# Design review: a minibinder for a Photorhabdus tautomerase-like protein

The target is the 4-oxalocrotonate tautomerase-like domain-containing protein from Photorhabdus.

Target sequence, possibly one domain of the protein: MPIIEYLSLEPAPPEAFLKTICDRIQVILQLAPNHVWSFWHPIDPACFFKPDWETASASAPLVKIRCKSTYSNQAVQDIITCVANGIVEVFGVNRDEIYIVVDRVHPDHLFVRGQLWSQ

Starting binder: NKLSPGEKARQDAEDRKEIIALRKENGLSEEYVAYVLQVAEEANDWATLLDLVRIIVRNQRAAQQ

Backbone model:
Amino acid sequence: MPIIEYLSLEPAPPEAFLKTICDRIQVILQLAPNHVWSFWHPIDPACFFKPDWETASASAPLVKIRCKSTYSNQAVQDIITCVANGIVEVFGVNRDEIYIVVDRVHPDHLFVRGQLWSQ
Amino acid sequence: NKLSPGEKARQDAEDRKEIIALRKENGLSEEYVAYVLQVAEEANDWATLLDLVRIIVRNQRAAQQ
């Protein structure tokens, strides 16, 4: 179950942005609806150092993704590309402004559906 | 160049048919394709969803080499 977090200057995501990206990732991973979750984290202007956010053009959110380690490297790359393309589409930013990092979750380090996830 | 409403409707219908055809050719489940069609309809964006399905098919074919 991938989890996507967005760090941003903006107090809220554009309408439908979170769901649109989650739906696209569910399509890529062939998951049922509601299996990808996302959260928007507005960052207080006093609480960041990221100079490109200070130039006042449309700012790309910084993206952190958690996903199971069982997804292939290609699947992870497809997820990253999907999110980057969605950000360009919605925010009108240059791809050079986008940062996305993926951390992989080991089976024994996830509690979900009432139990520890095992391979 | 933007499509007129009629041109978009025709293109969307073709994209829908292609998604369904890719299902049959590549063993994708009926439930999965129904979800893809729903997402395309809700987002009014058939081209993107077709591209995503093509990525899956390409990855499946590469894994079978």
């Amino acid at each position: 179950m991938p989890i996507i977090e967005y760090l941003s200057l903006e107090p809220a995501p554009p309408e439908a942005f979170l769901k649109t990206i989650c739906d696209r990732i569910q399509v890529i991973l062939q998951l049922a609806p509601n299996h990808v979750w996302s959260f928007w984290h507005p960052i207080d202007p006093a609480c960041f150092f990221k100079p490109d956010w200070e130039t006042a053009s449309a700012s790309a959110p910084l993206v952190k993704i958690r996903c199971k380690s069982t997804y292939s490297n290609q699947a992870v790359q497809d997820i990253i590309t999907c999110v980057a393309n969605g950000i360009v589409e919605v925010f009108g930013v240059n791809r050079d402004e986008i940062y996305i990092v993926v951390d992989r979750v080991h089976p024994d380090h996830l509690f979900v559906r009432g139990q520890l996830w095992s391979q | 160049n933007k499509l007129s409403p009629g041109e978009k409707a025709r293109q969307d219908a073709e994209d829908r048919k292609e998604i369904i055809a890719l299902r049959k050719e590549n063993g994708l489940s009926e439930e999965y394709v129904a979800y893809v069609l729903q997402v395309a309809e809700e987002a009014n964006d058939w081209a993107t969803l077709l591209d995503l399905v093509r990525i899956i098919v390409r990855n499946q074919r590469a894994a079978q080499q």

All structures and outcomes described here are computed predictions, plausible but not verified by measurement.

## Helix 2 and the start of helix 3

The first variant carries Y32E, in binder helix 2, and comes out level with the starting design in the prediction. Tyr32 hydrogen-bonds to the backbone of target Val27 and rests against Val27 and Gln30. Glutamate gives up those contacts and forms a hydrogen bond to target Gln30, which may offset the loss. The starting design remains the current lead.

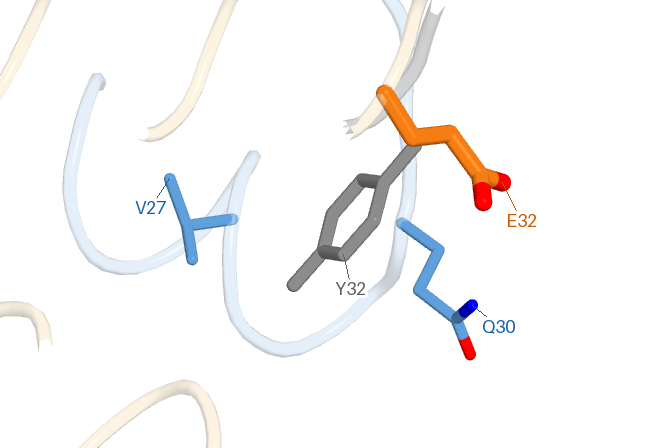
Y32E beside target Val27 and Gln30, with the old side chain in gray, the new one in orange and target residues in blue. Throughout, dashed lines are the polar contacts of just the one model drawn; the text follows the consensus of the predictions, so the two can differ.

V39M, farther along helix 2, is far inferior by the score. Binder Val39 lies against target Asp23, and with methionine there the binder can no longer be placed reliably on the target. The longer side chain may not fit so close to the target helix.

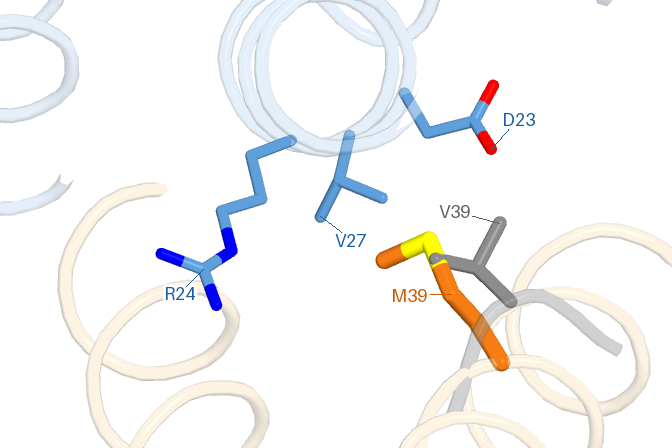
V39M with target Asp23, Arg24 and Val27.

Combining Y32I and E42K in helix 2 with D45N in the following loop puts the design far behind in the prediction. In the current lead, binder Glu42 forms a salt bridge with target Lys19, as binder Asp45 does with target Arg24. The replacements reverse the first charge, neutralize the second and remove the hydrogen-bonding group at position 32. The variant's placement is uncertain, so lost charge pairing is only a plausible cause, and no single replacement can be blamed.

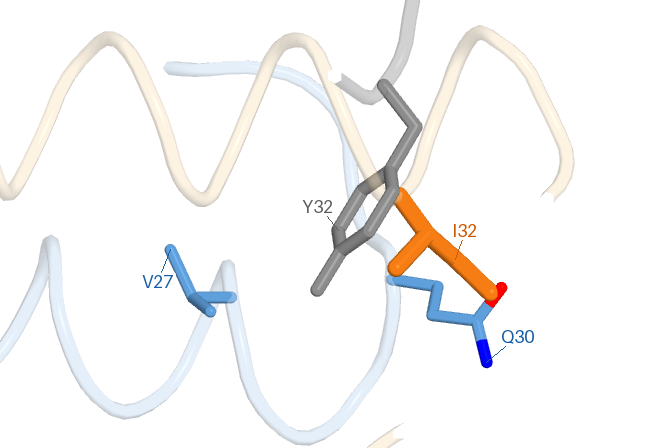
Y32I near target Val27 and Gln30, with the variant laid onto the earlier design's pose.

With L49W, in helix 3, the variant is far inferior by the score. Binder Leu49 makes a nonpolar contact with target Val27, whereas the tryptophan variant has no dependable binding arrangement. Tryptophan is also hydrophobic, so the likelier difficulty is fitting its broad, rigid ring into a space that suits leucine.

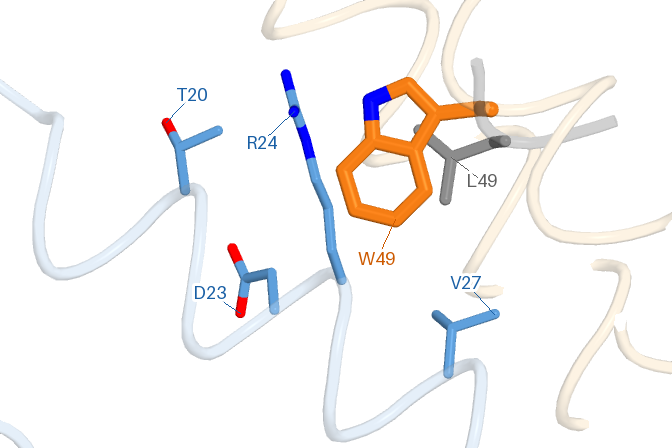
L49W among target Thr20, Asp23, Arg24 and Val27.

A47E, also in helix 3, leaves the prediction essentially unchanged and is not carried forward. Neither alanine nor glutamate keeps a steady contact with the target, which probably explains why the added charge is tolerated.

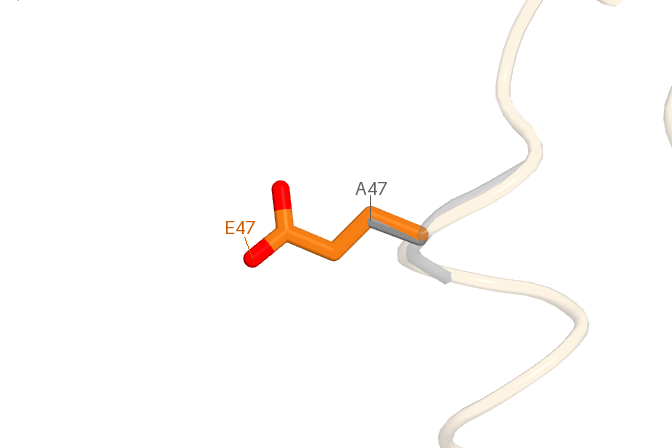
A47E, with no target residue close enough to be drawn.

The variant joining V39K and E42Q in helix 2 with I55N in helix 3 comes out far behind the current lead. It puts a long, charged side chain where valine meets target Asp23, removes the charge paired with target Lys19, and makes polar a position that grazes target Asp78. Lysine might seem a natural partner for that Asp23, but no reliable complex emerges to show such a pairing, and the separate effects cannot be resolved.

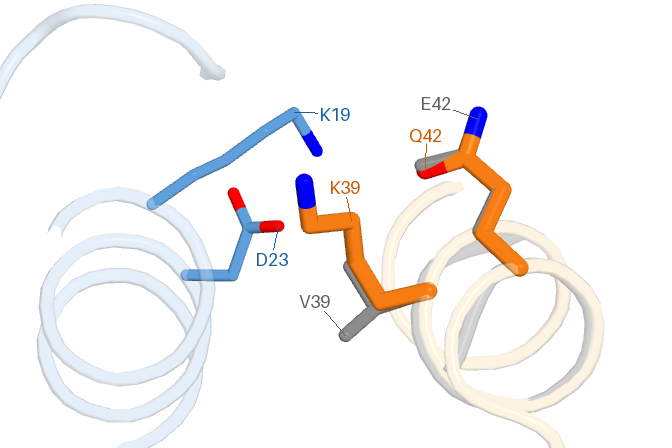
V39K and E42Q near target Lys19 and Asp23, with the variant superimposed on the earlier design's pose.

## Around target Val27 and the binder's loops

Together, Y32W and V36M in helix 2 and I56W in helix 3 are inferior by the score. Each original residue touches target Val27, and binder Ile56 also reaches target Ile28 and Gln30. Enlarging them all at once may overcrowd this shared patch, although the variant's position on the target is too uncertain to show which replacement matters.

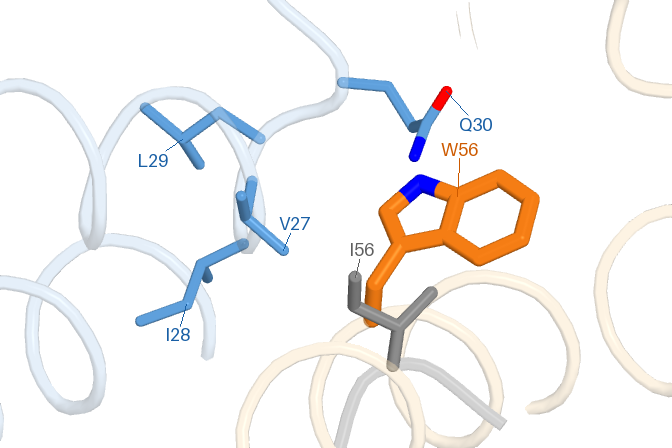
I56W with target Val27, Ile28, Leu29 and Gln30.

V39G, D45P and L49F, spanning helix 2, the next loop and helix 3, leave the design far behind in the prediction. Glycine removes the side chain that meets target Asp23 and tends to loosen helices. Proline cannot keep the salt bridge to target Arg24, and phenylalanine adds bulk by target Val27. Any of these could explain why the model finds no convincing way to seat this variant.

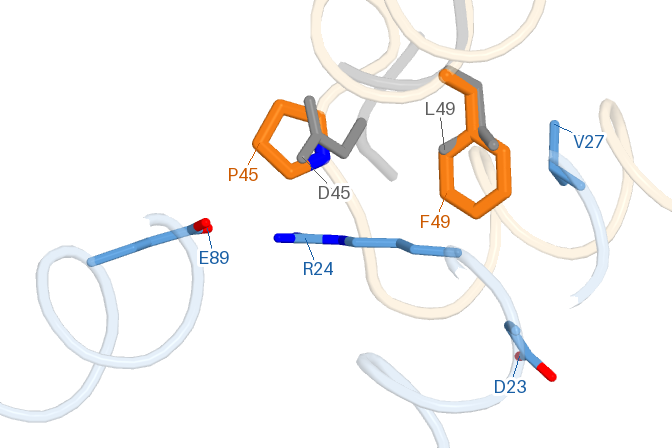
D45P and L49F with target Asp23, Arg24, Val27 and Glu89.

L28P, in the loop before helix 2, is far inferior by the score. Binder Leu28 only brushes target Gln30, yet the proline variant has no trustworthy placement. So light a contact does not explain the result. Proline restricts the backbone and might distort the approach to helix 2. The starting design is still the current lead.

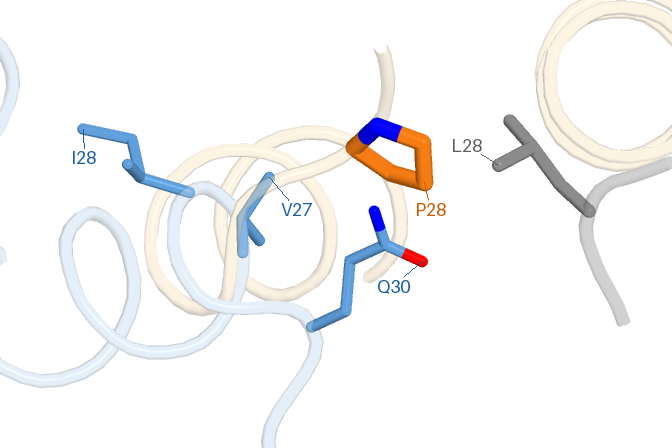
L28P near target Val27, Ile28 and Gln30, with the variant laid onto the earlier design's pose.

## Along helix 3

A variant with V33S in helix 2 and I56V and A62E in helix 3 comes out far ahead in the prediction. The smaller Val56 keeps isoleucine's contacts with target Ile28 and Gln30 but no longer reaches target Val27. Binder positions 33 and 62 have no steady target contact before or after. Elsewhere, binder Arg58 gains a salt bridge with target Asp78.

One reading is that helix 3 settles a little differently and brings these opposite charges together, but none of the replacements can be credited alone. All three are carried forward in what is now the current lead.

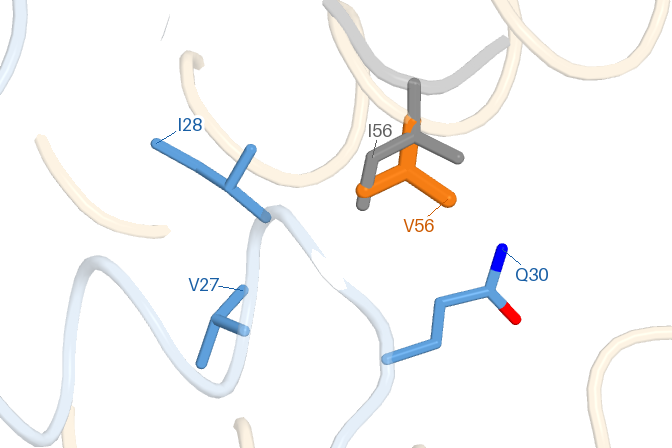
I56V beside target Val27, Ile28 and Gln30.

Adding T48W, L49F and V56K, all in helix 3, gives a variant that is far inferior by the score. In the current lead, these positions meet target Arg24, Val27 and the Ile28–Gln30 region, respectively. The variant cannot be positioned with any certainty. The aromatic rings may crowd the contact face, and lysine may bring an unpaired charge against a nonpolar side chain.

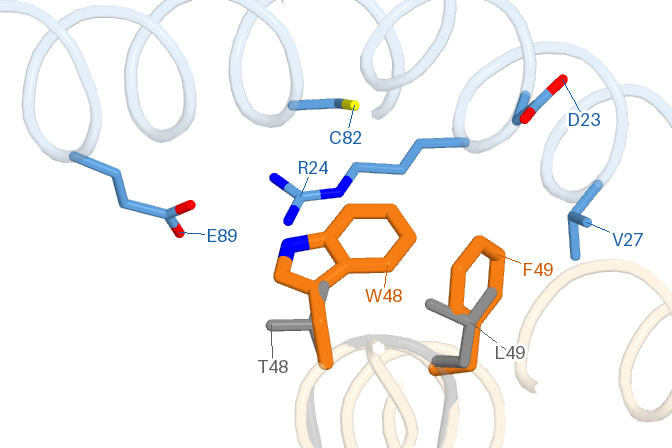
T48W and L49F with target Asp23, Arg24, Val27, Cys82 and Glu89.

W46Y, at the start of helix 3, is about even with the current lead by the score and is not kept. Neither ring engages the target consistently, so this position, like its neighbor 47, appears to have little direct part in the interface.

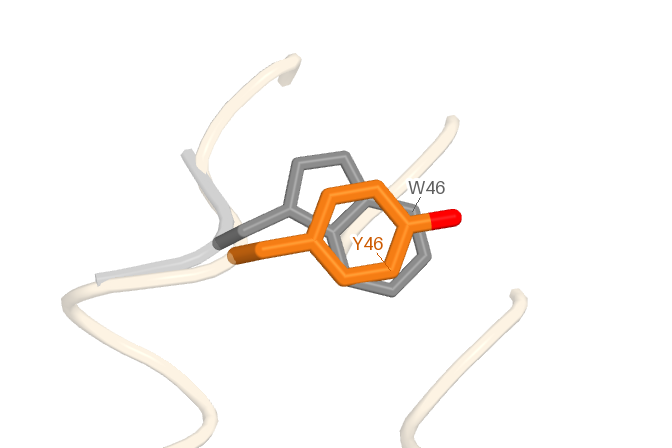
W46Y, with no target residue near enough to appear.

## The aromatic residues of helix 2 and their surroundings

Y32W, now made alone, is superior by the score and becomes part of the current lead. Like tyrosine, tryptophan hydrogen-bonds to the backbone of target Val27 and lies against Val27 and Gln30. Since the partners are unchanged, they do not explain the gain by themselves. The larger ring may cover the patch more fully while its NH serves as the donor.

The earlier setback involving Y32W therefore probably reflects its companions, V36M and I56W, or the different background. A replacement from an unsuccessful combination can be worth testing separately.

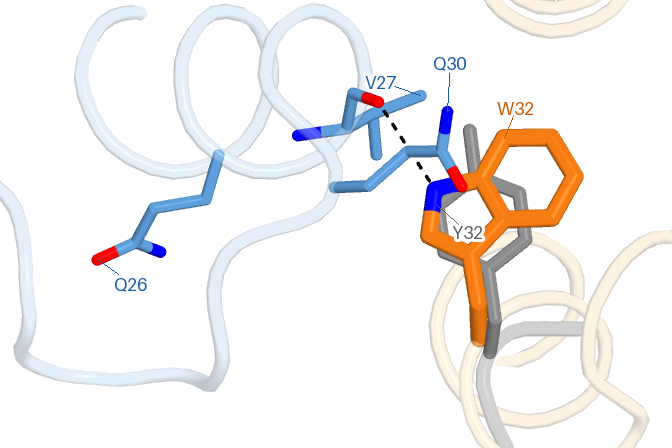
Y32W with target Gln26, Val27 and Gln30.

One helical turn along, Y35S comes out behind in the prediction. Binder Tyr35 hydrogen-bonds to target Asp23 and Gln26, and its ring fits against target Gln26, Val27 and Pro33. Serine retains only the hydrogen bond to Gln26. A hydroxyl on so short a side chain apparently cannot substitute for tyrosine's reach and surface.

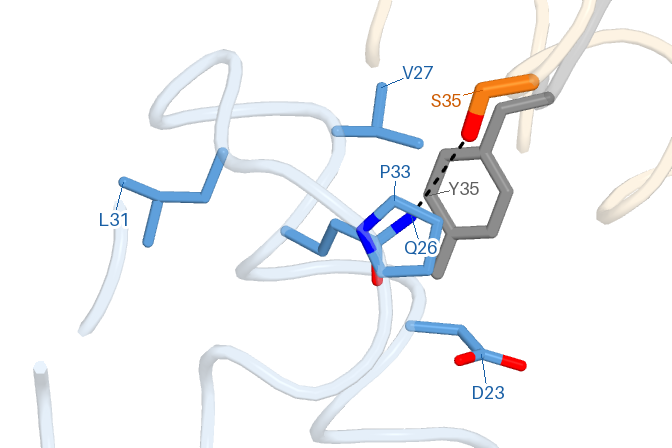
Y35S among target Asp23, Gln26, Val27, Leu31 and Pro33.

L52V, in the middle of helix 3, is far inferior by the score. Binder Leu52 spans target Arg24, Val27 and Ile28. Valine keeps the latter two but falls short of Arg24, and binder Leu49 also loses its contact with target Val27. The shorter, beta-branched side chain may change how the helix rests on the target, so that a conservative replacement disturbs its neighbors as well.

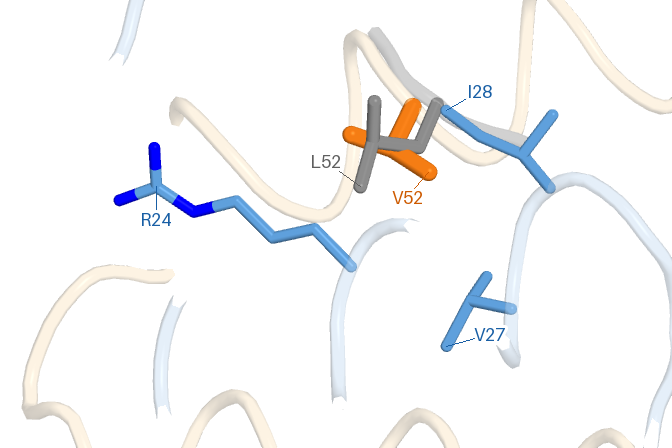
L52V beside target Arg24, Val27 and Ile28.

Back in helix 2, W32F falls behind the current lead in the prediction. Phenylalanine still touches target Val27 and Gln30, but it has no donor for the hydrogen bond to the Val27 backbone. That loss, the smaller ring or both may be responsible. The backbone bond need not be indispensable, since glutamate matches tyrosine in the starting design while bonding to target Gln30 instead.

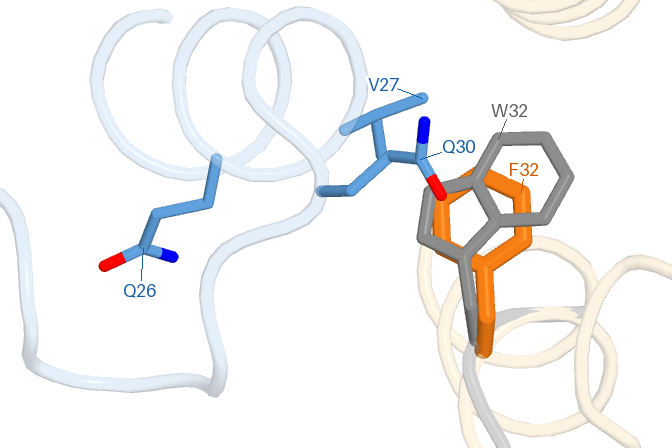
W32F with target Gln26, Val27 and Gln30.

The Y35F variant is inferior by the score. Its ring contacts target Asp23, Gln26 and Val27, but the hydrogen bonds to Asp23 and Gln26 disappear, along with the contact to target Pro33. Read beside the serine result, this suggests that binder position 35 benefits from ring and hydroxyl together.

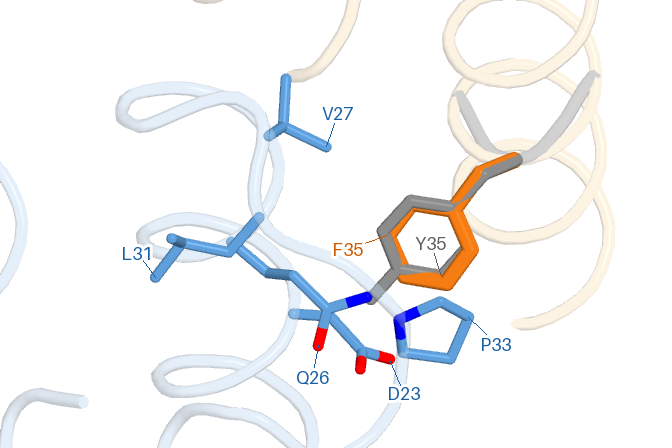
Y35F among target Asp23, Gln26, Val27, Leu31 and Pro33.

L28H, in the loop leading into helix 2, comes out far behind in the prediction. Histidine, like leucine, makes only glancing contact with target Gln30, but binder Trp32 loses its hydrogen bond to the backbone of target Val27. Given that proline also fares poorly here, Leu28 may help shape the loop and position the start of helix 2.

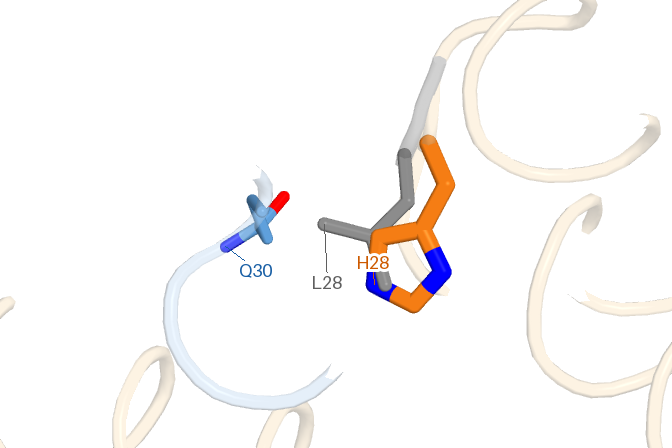
L28H beside target Gln30.

## The whole interface

The best design overall carries Y32W, V33S, I56V and A62E. It is far superior to the starting design by the score, and its interface is predicted with confidence.

Final binder: NKLSPGEKARQDAEDRKEIIALRKENGLSEEWSAYVLQVAEEANDWATLLDLVRIVVRNQREAQQ

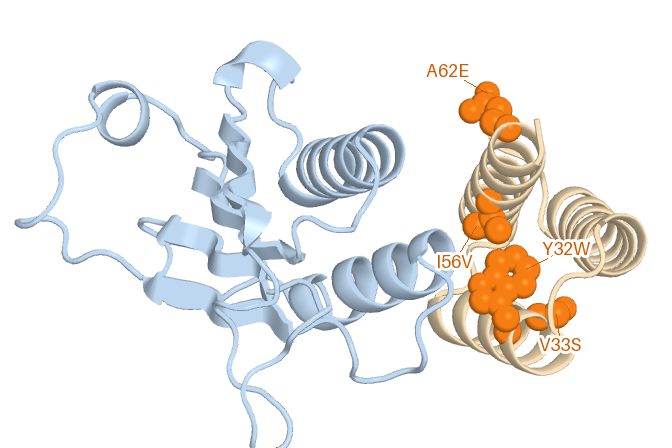
The final complex, with the target in pale blue, the binder in pale orange and the side chains that differ from the start as orange spheres.

The predictions favor a binder that fits helices 2 and 3 around target Val27 and Ile28 with aliphatic side chains of moderate size. Binder Val36, Leu49, Leu52 and Val56 form this surface, with Val39 alongside at target Asp23. Single replacements support valine over methionine at 39, leucine over tryptophan at 49 and leucine over valine at 52. The evidence for positions 36 and 56 comes only from combinations.

Beside this patch, the predictions favor aromatic residues that also form hydrogen bonds: tryptophan at binder position 32 for the target's Val27 backbone, and tyrosine at 35 for target Asp23 and Gln26. Binder Leu28 is worth keeping for its apparent supporting role.

At the edges, the modelled interface pairs binder Glu42 with target Lys19 and binder Asp45 with target Arg24, although each acid also lies near a like charge, target Asp23 and Glu89 respectively. Target Asp78 receives a salt bridge from binder Arg58, a hydrogen bond from binder Asn59 and close contact from binder Ile55. None of these edge positions is tested alone, so their individual worth is uncertain. Binder positions 46 and 47 tolerate the replacements tried.

The predictions argue against adding bulk at 39 or 49, shortening Leu52, replacing Leu28 with proline or histidine, and removing the hydrogen-bonding groups at 32 and 35 or the ring at 35.